Mutating a minibinder against 3-demethoxyubiquinol 3-hydroxylase

The target is 3-demethoxyubiquinol 3-hydroxylase from Alphaproteobacteria.

Target sequence: MAVKKKLKKLKPQDKKLIEEIIRVDHAGEHGATQIYRGQLAIFNENTEFGKEIKEMAEQEEIHKSTFDELIVKEDVKPTIMFPIWNIAGYALGVGTALLGKKAAMACTVAVEEVIGQHYEEQAEELKKRKINPQLLKTVKKFREDELEHHDTGVEHQAEMTTGYVLLSKTIKQLCYTAIKISKKY

Starting binder sequence: SREERYERIEREMIEILRGLMPPEEFREFLAMFEMVRRRYPDNIDKRFFAVSFLFAFFFAGALIERAENQ

Predicted starting complex, target first:
Amino acid sequence: MAVKKKLKKLKPQDKKLIEEIIRVDHAGEHGATQIYRGQLAIFNENTEFGKEIKEMAEQEEIHKSTFDELIVKEDVKPTIMFPIWNIAGYALGVGTALLGKKAAMACTVAVEEVIGQHYEEQAEELKKRKINPQLLKTVKKFREDELEHHDTGVEHQAEMTTGYVLLSKTIKQLCYTAIKISKKY
Amino acid sequence: SREERYERIEREMIEILRGLMPPEEFREFLAMFEMVRRRYPDNIDKRFFAVSFLFAFFFAGALIERAENQ
């Protein structure tokens, strides 16, 4: 949607917020796609478990495409760290899948908790400033999808994996760092 | 041998993380390390790759935590 054309006059700080949201979410959705791609390199996609991962991956592709369009439409520079985040996402997906199904789902749960909280914060800020109602809708919808992925991971006993607390903490630390860097660069 | 080389490297990885992690987190790491060994008893290359991922992953986490505490 052409957000600039629907807003009469954006303050510089509001334009900066919208650019930061699009840049961060663009990188985050590509990274999530790479995590699932990495998991599917280890797990057979034709099993019931693999089909569930594939379904989540397909939904992330839709999210990714939406932000690909917004990058162009809003003339937002993607993060310069984009290639690094994609490689890291793929490596995280492969690595946690090699630890087992529960560990791979612990990765999914931790990532979705960070992304879900971040989408909620973005939605609250957009609502408070009363800007970009279409982006607000998008962020709220995608948060609901991430909650479904979170619940899928919990259903597959993510919390029962050996080392869950340390694994979850570390994944979240990496995610928060990537978000922080992608806001700026 | 390749297996002996992997075991030597793995011991070094363990000692590095022992020095960087709080004792309770190090114990969680060791539990995961042992889980990988049990998971891949015959495939030493896959086992080593999984352990190498654990090392790199938690080494990065430890560095982030130290930077945040500076």
């Amino acid at each position: 949607m052409a957000v600039k054309k629907k807003l009469k006059k954006l303050k510089p700080q509001d334009k900066k917020l919208i650019e930061e949201i699009i840049r961060v979410d663009h990188a985050g959705e590509h990274g999530a796609t790479q995590i699932y791609r990495g998991q599917l390199a280890i797990f057979n996609e034709n099993t019931e478990f693999g089909k569930e991962i594939k379904e989540m991956a397909e939904q992330e592709e839709i999210h990714k495409s939406t932000f690909d369009e917004l990058i162009v439409k809003e003339d937002v520079k993607p993060t310069i760290m984009f290639p690094i985040w994609n490689i890291a996402g793929y490596a995280l997906g492969v690595g946690t899948a090699l630890l087992g199904k529960k560990a791979a789902m612990a990765c999914t749960v931790a990532v979705e908790e960070v992304i879900g909280q971040h989408y909620e914060e973005q939605a609250e800020e957009l609502k408070k400033r009363k800007i970009n109602p279409q982006l607000l809708k998008t962020v709220k919808k995608f948060r609901e999808d991430e909650l479904e992925h979170h619940d899928t991971g919990v259903e597959h006993q993510a919390e029962m994996t050996t080392g869950y607390v340390l694994l979850s903490k570390t994944i979240k630390q990496l995610c928060y760092t990537a978000i922080k860097i992608s806001k700026k660069y | 041998s390749r297996e002996e080389r992997y075991e030597r490297i793995e011991r070094e990885m363990i000692e590095i993380l022992r020095g960087l992690m709080p004792p309770e987190e190090f114990r969680e790491f060791l539990a995961m390390f042992e889980m990988v060994r049990r998971r891949y008893p015959d495939n030493i290359d896959k086992r080593f790759f999984a352990v190498s991922f654990l090392f790199a992953f938690f080494f990065a986490g430890a560095l982030i935590e130290r930077a945040e505490n500076q």

Every structure here, and every verdict on whether binding rises, falls or holds steady, comes from computation rather than measurement.

The first mutant carries Tyr40Glu, and its predicted effect is negative, so the starting design remains the incumbent, the best design so far. From a binder loop, Tyr40 rests against the target's Leu98 and hydrogen bonds to its backbone. Glutamate keeps neither interaction, and the binder's Met35 and Lys46 lose their packing with target Leu99 and Leu98, respectively. New backbone hydrogen bonds from binder Glu28 and Arg39 do not compensate. A charged side chain is probably a poor substitute for a ring covering a leucine.

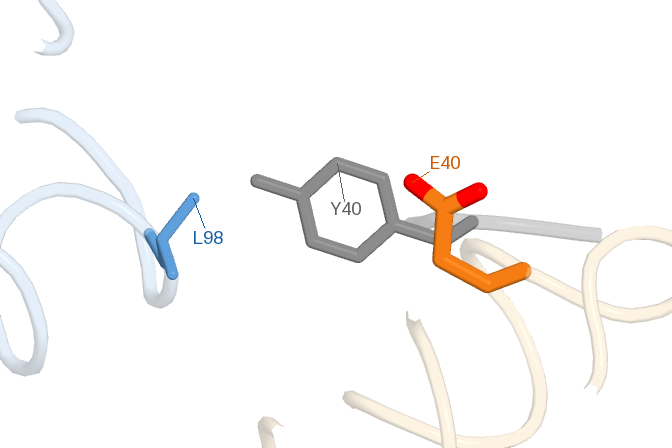
Tyr40Glu is shown beside target Leu98, with the old side chain in gray, the new one in orange and the target in blue. These views use one predicted model apiece and draw its polar contacts as dashes; the text follows the consensus of the predictions, so the two can differ.

Glu65Asp leaves computed binding about where it was, and is not kept. In the binder's third helix, Glu65 forms a salt bridge with the target's Lys169. Aspartate is shorter but has the same charge, and it preserves the bridge while adding a hydrogen bond to target Gln173. The extra bond brings no evident benefit.

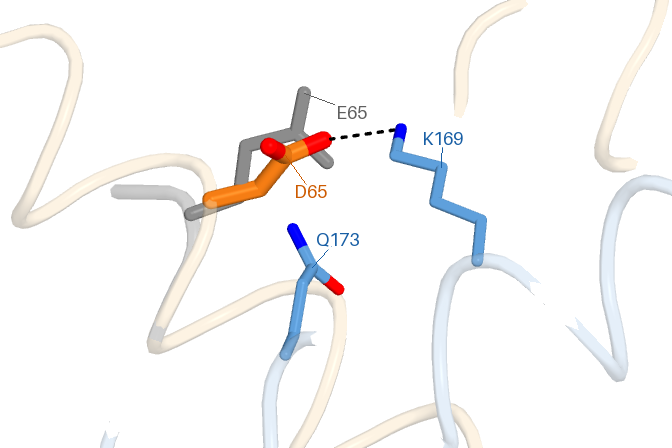
Glu65Asp is shown with target Lys169 and Gln173.

Phe33Met is expected to help, and this mutant becomes the incumbent. Position 33 lies in the binder's second helix, where neither phenylalanine nor methionine makes lasting contact with the target. The contacts therefore do not explain the gain, although a flexible side chain may fit the binder's own structure better.

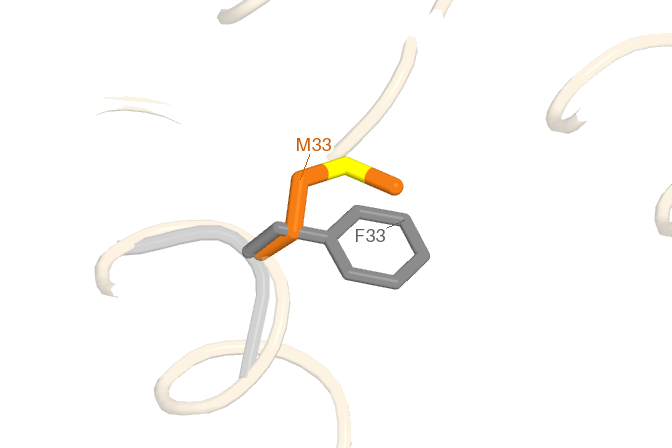
Phe33Met is shown with no target residue near enough to draw.

With Glu28Met, computed binding goes down sharply, and the mutation is dropped. Glu28, in the binder's second helix, lies against the target's Leu166 and hydrogen bonds to its backbone. Methionine touches both Val165 and Leu166 of the target but loses the hydrogen bond. This suggests that a polar group able to meet the backbone is worth more here than added hydrophobic contact.

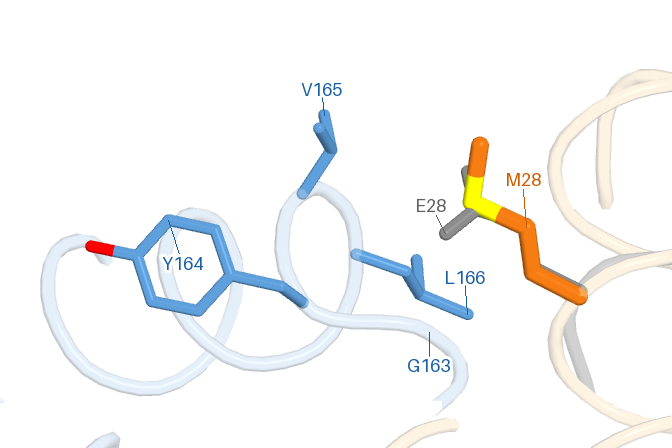
Glu28Met appears beside target Gly163, Tyr164, Val165 and Leu166.

Phe53Ser is predicted to destabilize the complex, so the incumbent stands. The ring of Phe53 extends from the binder's third helix across Leu92, Gly95 and Thr96 on a target helix. Serine loses these contacts, and binder Tyr40 and Lys46 also let go of target Leu98. Since glycine has no side chain, Gly95 probably leaves a hollow that a ring can fill and a small polar group cannot.

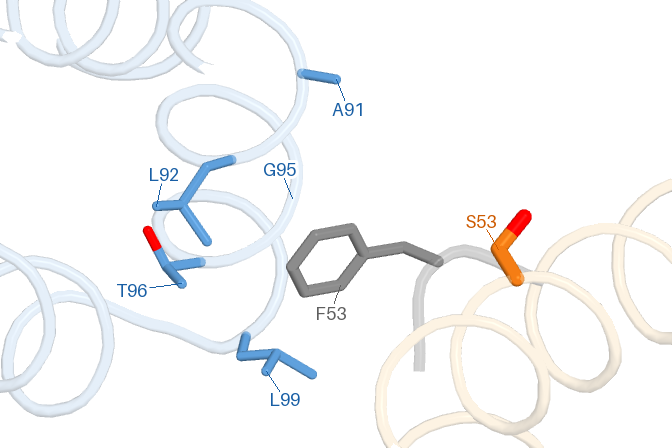
Phe53Ser faces target Ala91, Leu92, Gly95, Thr96 and Leu99.

Glu65Asp, now made on the incumbent containing Met33, is again predicted to be neutral and is left out. As before, aspartate retains the salt bridge to target Lys169 and gains a hydrogen bond to target Gln173. Either length of acidic side chain seems acceptable.

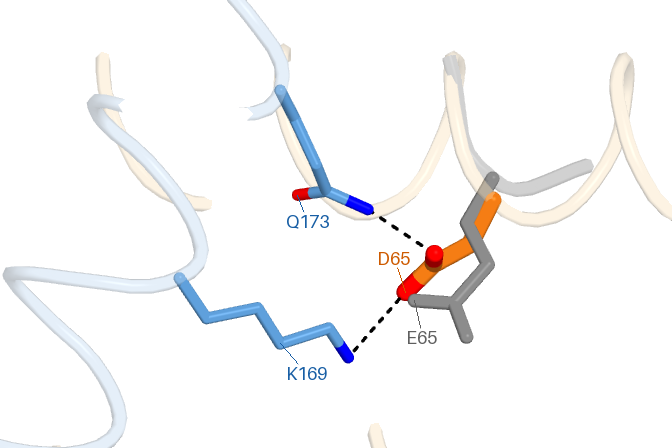
Glu65Asp is drawn next to target Lys169 and Gln173.

For Met21Glu, the predicted effect is strongly negative, and methionine stays. Met21 sits in a binder loop and leans on the target's Leu166, whereas glutamate finds no stable partner. Binder Glu28 picks up a contact with target Gly163, but that does not rescue the mutant. The likely cost is trading nonpolar cover for a charge that prefers water.

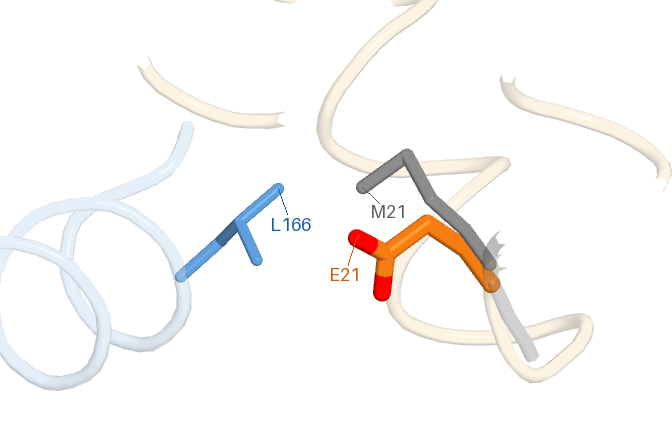
Met21Glu is shown near target Leu166.

Phe58Tyr is expected to hurt badly and is not carried forward. In the binder's third helix, Phe58 nestles against target Leu166, Leu167 and Thr170. The tyrosine mutant cannot be placed reliably on the target, so its contacts are unknown. Tyrosine adds only a hydroxyl, and one plausible reading is that this largely nonpolar site lacks the room or a suitable partner for it.

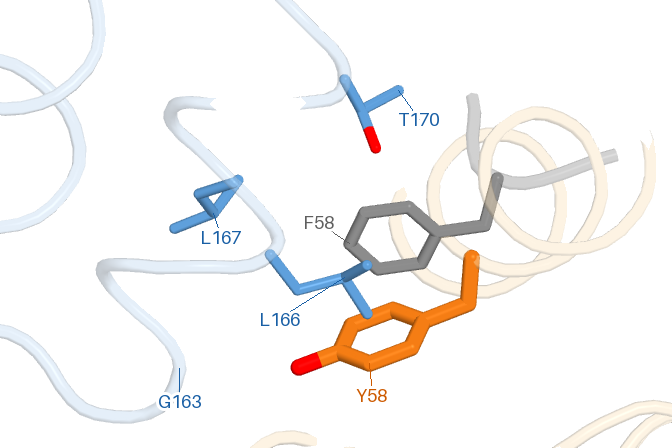
Phe58Tyr appears with target Gly163, Leu166, Leu167 and Thr170.

Phe49Ala is predicted to stabilize the complex, and it joins Phe33Met in the incumbent. Phe49, in the binder's third helix, touches target Leu98 in the starting design but has no persistent contact once Met33 is present. Alanine only grazes that leucine. Meanwhile, binder Phe53 gains contact with target Leu99, and binder Lys46 loses its contact with Leu98. Removing a bulky ring may let the helix settle more favorably against the target.

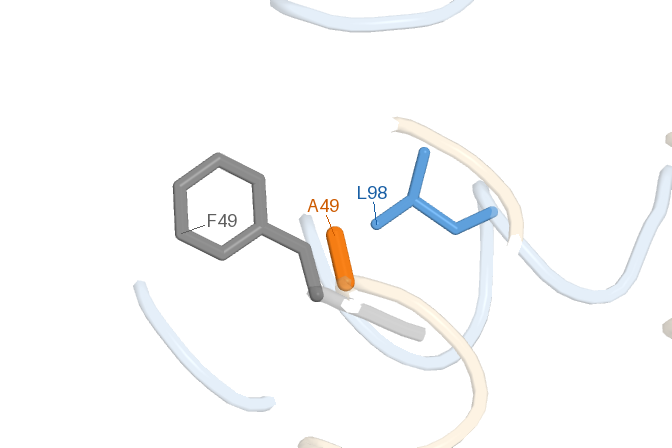
Phe49Ala is drawn beside target Leu98.

Glu65Gln makes little difference to computed binding, so the incumbent keeps glutamate. The neutral amide gives up the salt bridge to target Lys169 and hydrogen bonds to target Gln173 instead. Binder position 65 apparently does not need a negative charge if it can make another polar interaction.

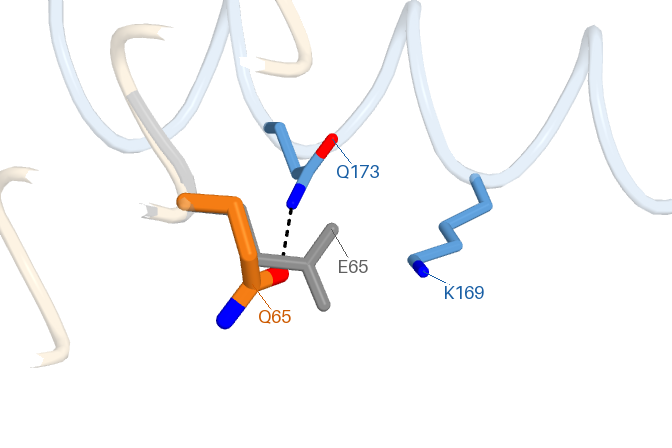
Glu65Gln is shown with target Lys169 and Gln173.

Ile64Leu has essentially no predicted effect and is not adopted. Ile64, toward the end of the binder's third helix, meets the target's Leu174. Leucine keeps that contact and also reaches target Thr177, while binder Glu28 makes a backbone hydrogen bond to target Leu166 that the current incumbent's model lacks. The two similarly sized hydrophobic residues seem to serve equally well.

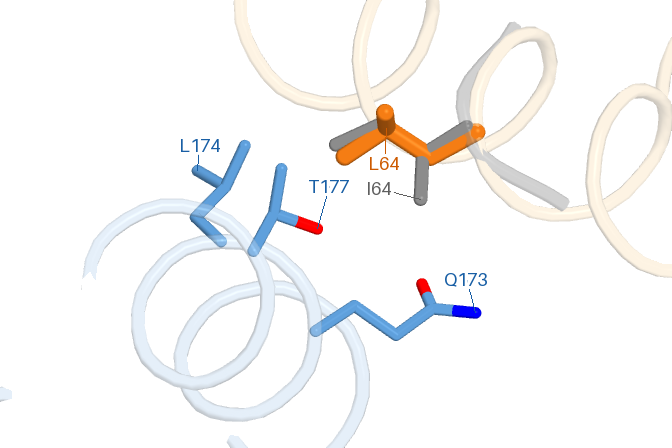
Ile64Leu lies beside target Gln173, Leu174 and Thr177.

Phe57His is predicted to destabilize the complex severely, leaving the incumbent unchanged. From the binder's third helix, Phe57 reaches a mostly hydrophobic patch formed by target Leu92, Leu167, Thr170, Ile171 and Leu174. No trustworthy bound arrangement emerges for the histidine mutant. Its polar ring nitrogens would probably be costly to bury among these side chains.

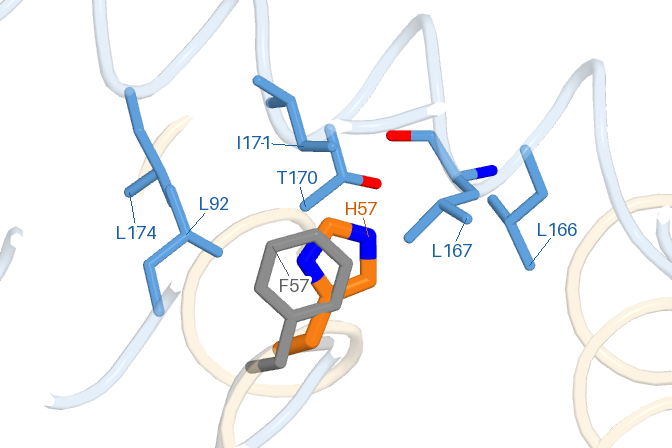
Phe57His, overlaid on the earlier design's pose, is shown with target Leu92, Leu166, Leu167, Thr170, Ile171 and Leu174.

With Arg39Glu, computed binding goes down, and arginine is retained. In the incumbent's second helix, Arg39 lies along target Leu99 and hydrogen bonds to the backbone of target Leu98. Glutamate does neither. It is shorter and cannot donate a hydrogen bond to a backbone carbonyl, which likely accounts for the loss.

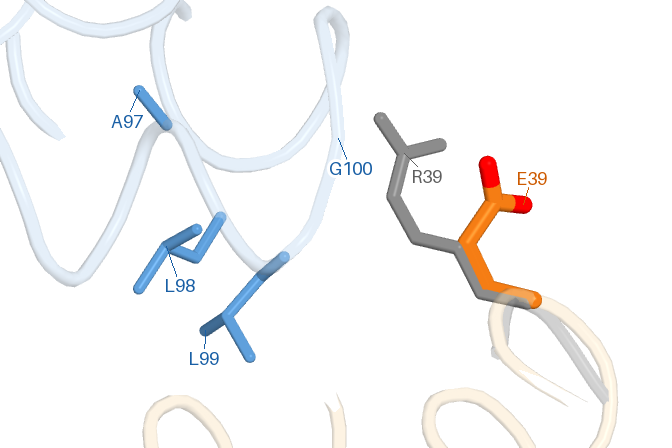
Arg39Glu appears near target Ala97, Leu98, Leu99 and Gly100.

Gly61Gln has a negative predicted effect and is set aside. Gly61, in the binder's third helix, only brushes target Thr170 and Gln173. Glutamine presses against both and hydrogen bonds to them, but binder Ile64 loses its hold on target Leu174. The larger side chain may act as a wedge, making local contacts at the expense of hydrophobic packing a turn away.

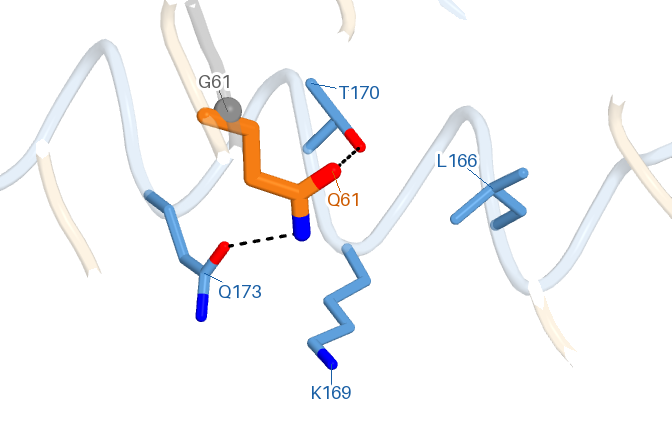
Gly61Gln faces target Leu166, Lys169, Thr170 and Gln173.

Glu65Ile is expected to hurt, so the incumbent holds. Isoleucine loses the salt bridge to target Lys169 and forms nothing lasting in its place, although binder Glu28 regains its hydrogen bond to the backbone of target Leu166. Taken with the tolerated aspartate and glutamine, this suggests that binder position 65 needs a polar group able to engage either Lys169 or Gln173 on the target.

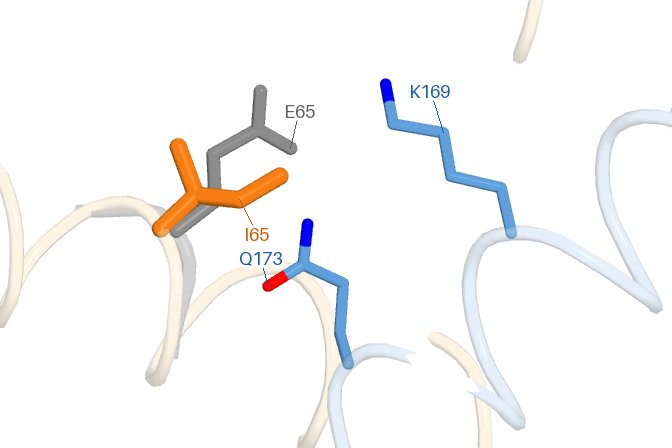
Glu65Ile is drawn with target Lys169 and Gln173.

Phe53Asn sends computed binding down steeply, and phenylalanine stays. In the incumbent, binder Phe53 covers target Leu92, Gly95, Thr96 and Leu99. Asparagine keeps only the Gly95 contact and adds a hydrogen bond to the backbone of target Ala91. Contacts gained elsewhere by binder Glu28, Met32 and Ala50 do not make up the difference. As with serine, a smaller polar side chain seems unable to replace the ring's broad nonpolar surface.

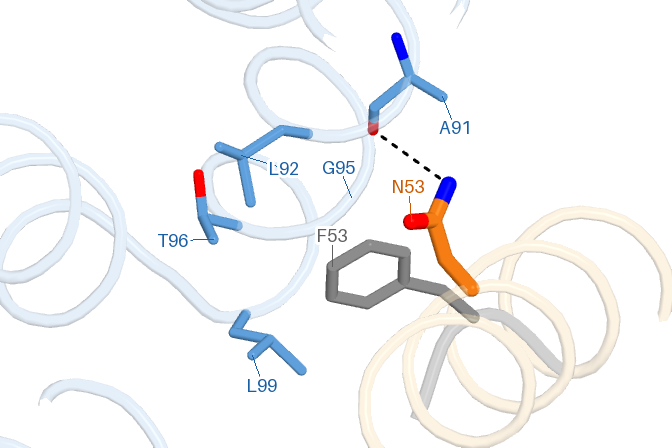
Phe53Asn is shown against target Ala91, Leu92, Gly95, Thr96 and Leu99.

For Phe59Lys, the predicted effect is positive, and the mutation is added to the incumbent. Position 59 is in the binder's third helix, and neither side chain engages the target consistently, so the contacts offer no explanation. Lysine may simply suit a position away from the interface better, if that position is exposed to water.

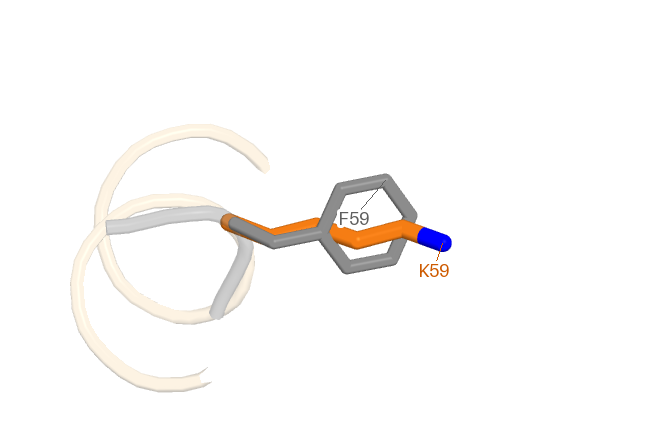
Phe59Lys is shown with no target residue close enough to draw.

With Phe57Leu, computed binding goes up, and this mutant becomes the incumbent. Where binder Phe57 touches target Leu92, Leu167, Thr170, Ile171 and Leu174, leucine stays in consistent contact only with Thr170, so the contacts alone do not explain the gain. Given the poor result with histidine, nonpolar character probably matters more here than having a ring, and the smaller leucine may fit with less strain.

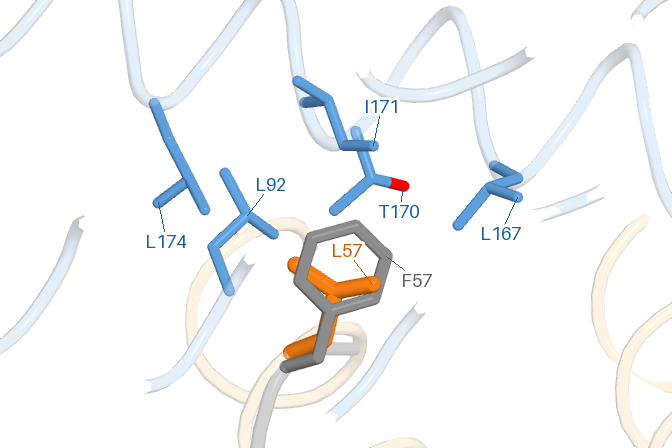
Phe57Leu appears with target Leu92, Leu167, Thr170, Ile171 and Leu174.

The best design overall carries Phe33Met + Phe49Ala + Phe57Leu + Phe59Lys. It is predicted to bind far better than the starting design, and its interface is modelled with confidence.

Final binder sequence: SREERYERIEREMIEILRGLMPPEEFREFLAMMEMVRRRYPDNIDKRFAAVSFLFALFKAGALIERAENQ

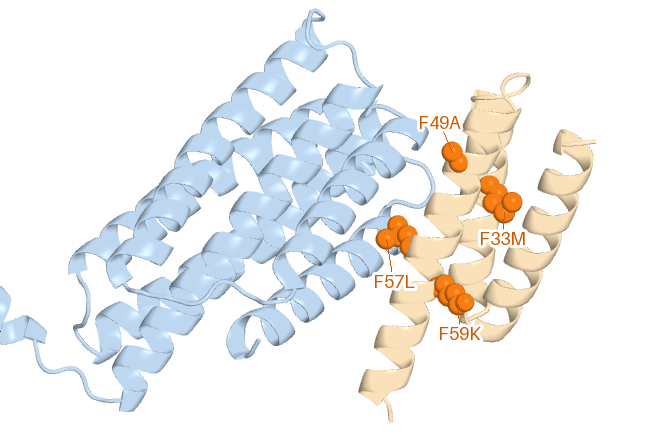
The whole final complex is shown with the target in pale blue, the binder in pale orange and the side chains that differ from the start as orange spheres.

For this target, the predictions favor a binder that covers two largely hydrophobic stretches, Leu92 to Leu99 and Leu166 to Leu174, with well-fitting nonpolar side chains. On the first, they favor a large ring at binder position 53, over target Gly95, with binder Arg39 and Tyr40 lying against the leucines and hydrogen bonding to the backbone of target Leu98. On the second, they favor binder Met21 and Phe58 around target Leu166, leucine over phenylalanine at binder position 57, and isoleucine or leucine at 64 against target Leu174. Polar groups are favored where they have partners: glutamate at binder position 28, near the backbone of target Leu166, and an acid or amide at 65, facing target Lys169 or Gln173.

The predictions argue against small polar residues at binder position 53, histidine at 57, an added hydroxyl at 58, glutamate at 21, 39 or 40, nonpolar replacements at 28 or 65, and the bulk of glutamine at 61. At binder positions 33, 49 and 59, where phenylalanine has little or no contact with the target, they favor methionine, alanine and lysine, respectively.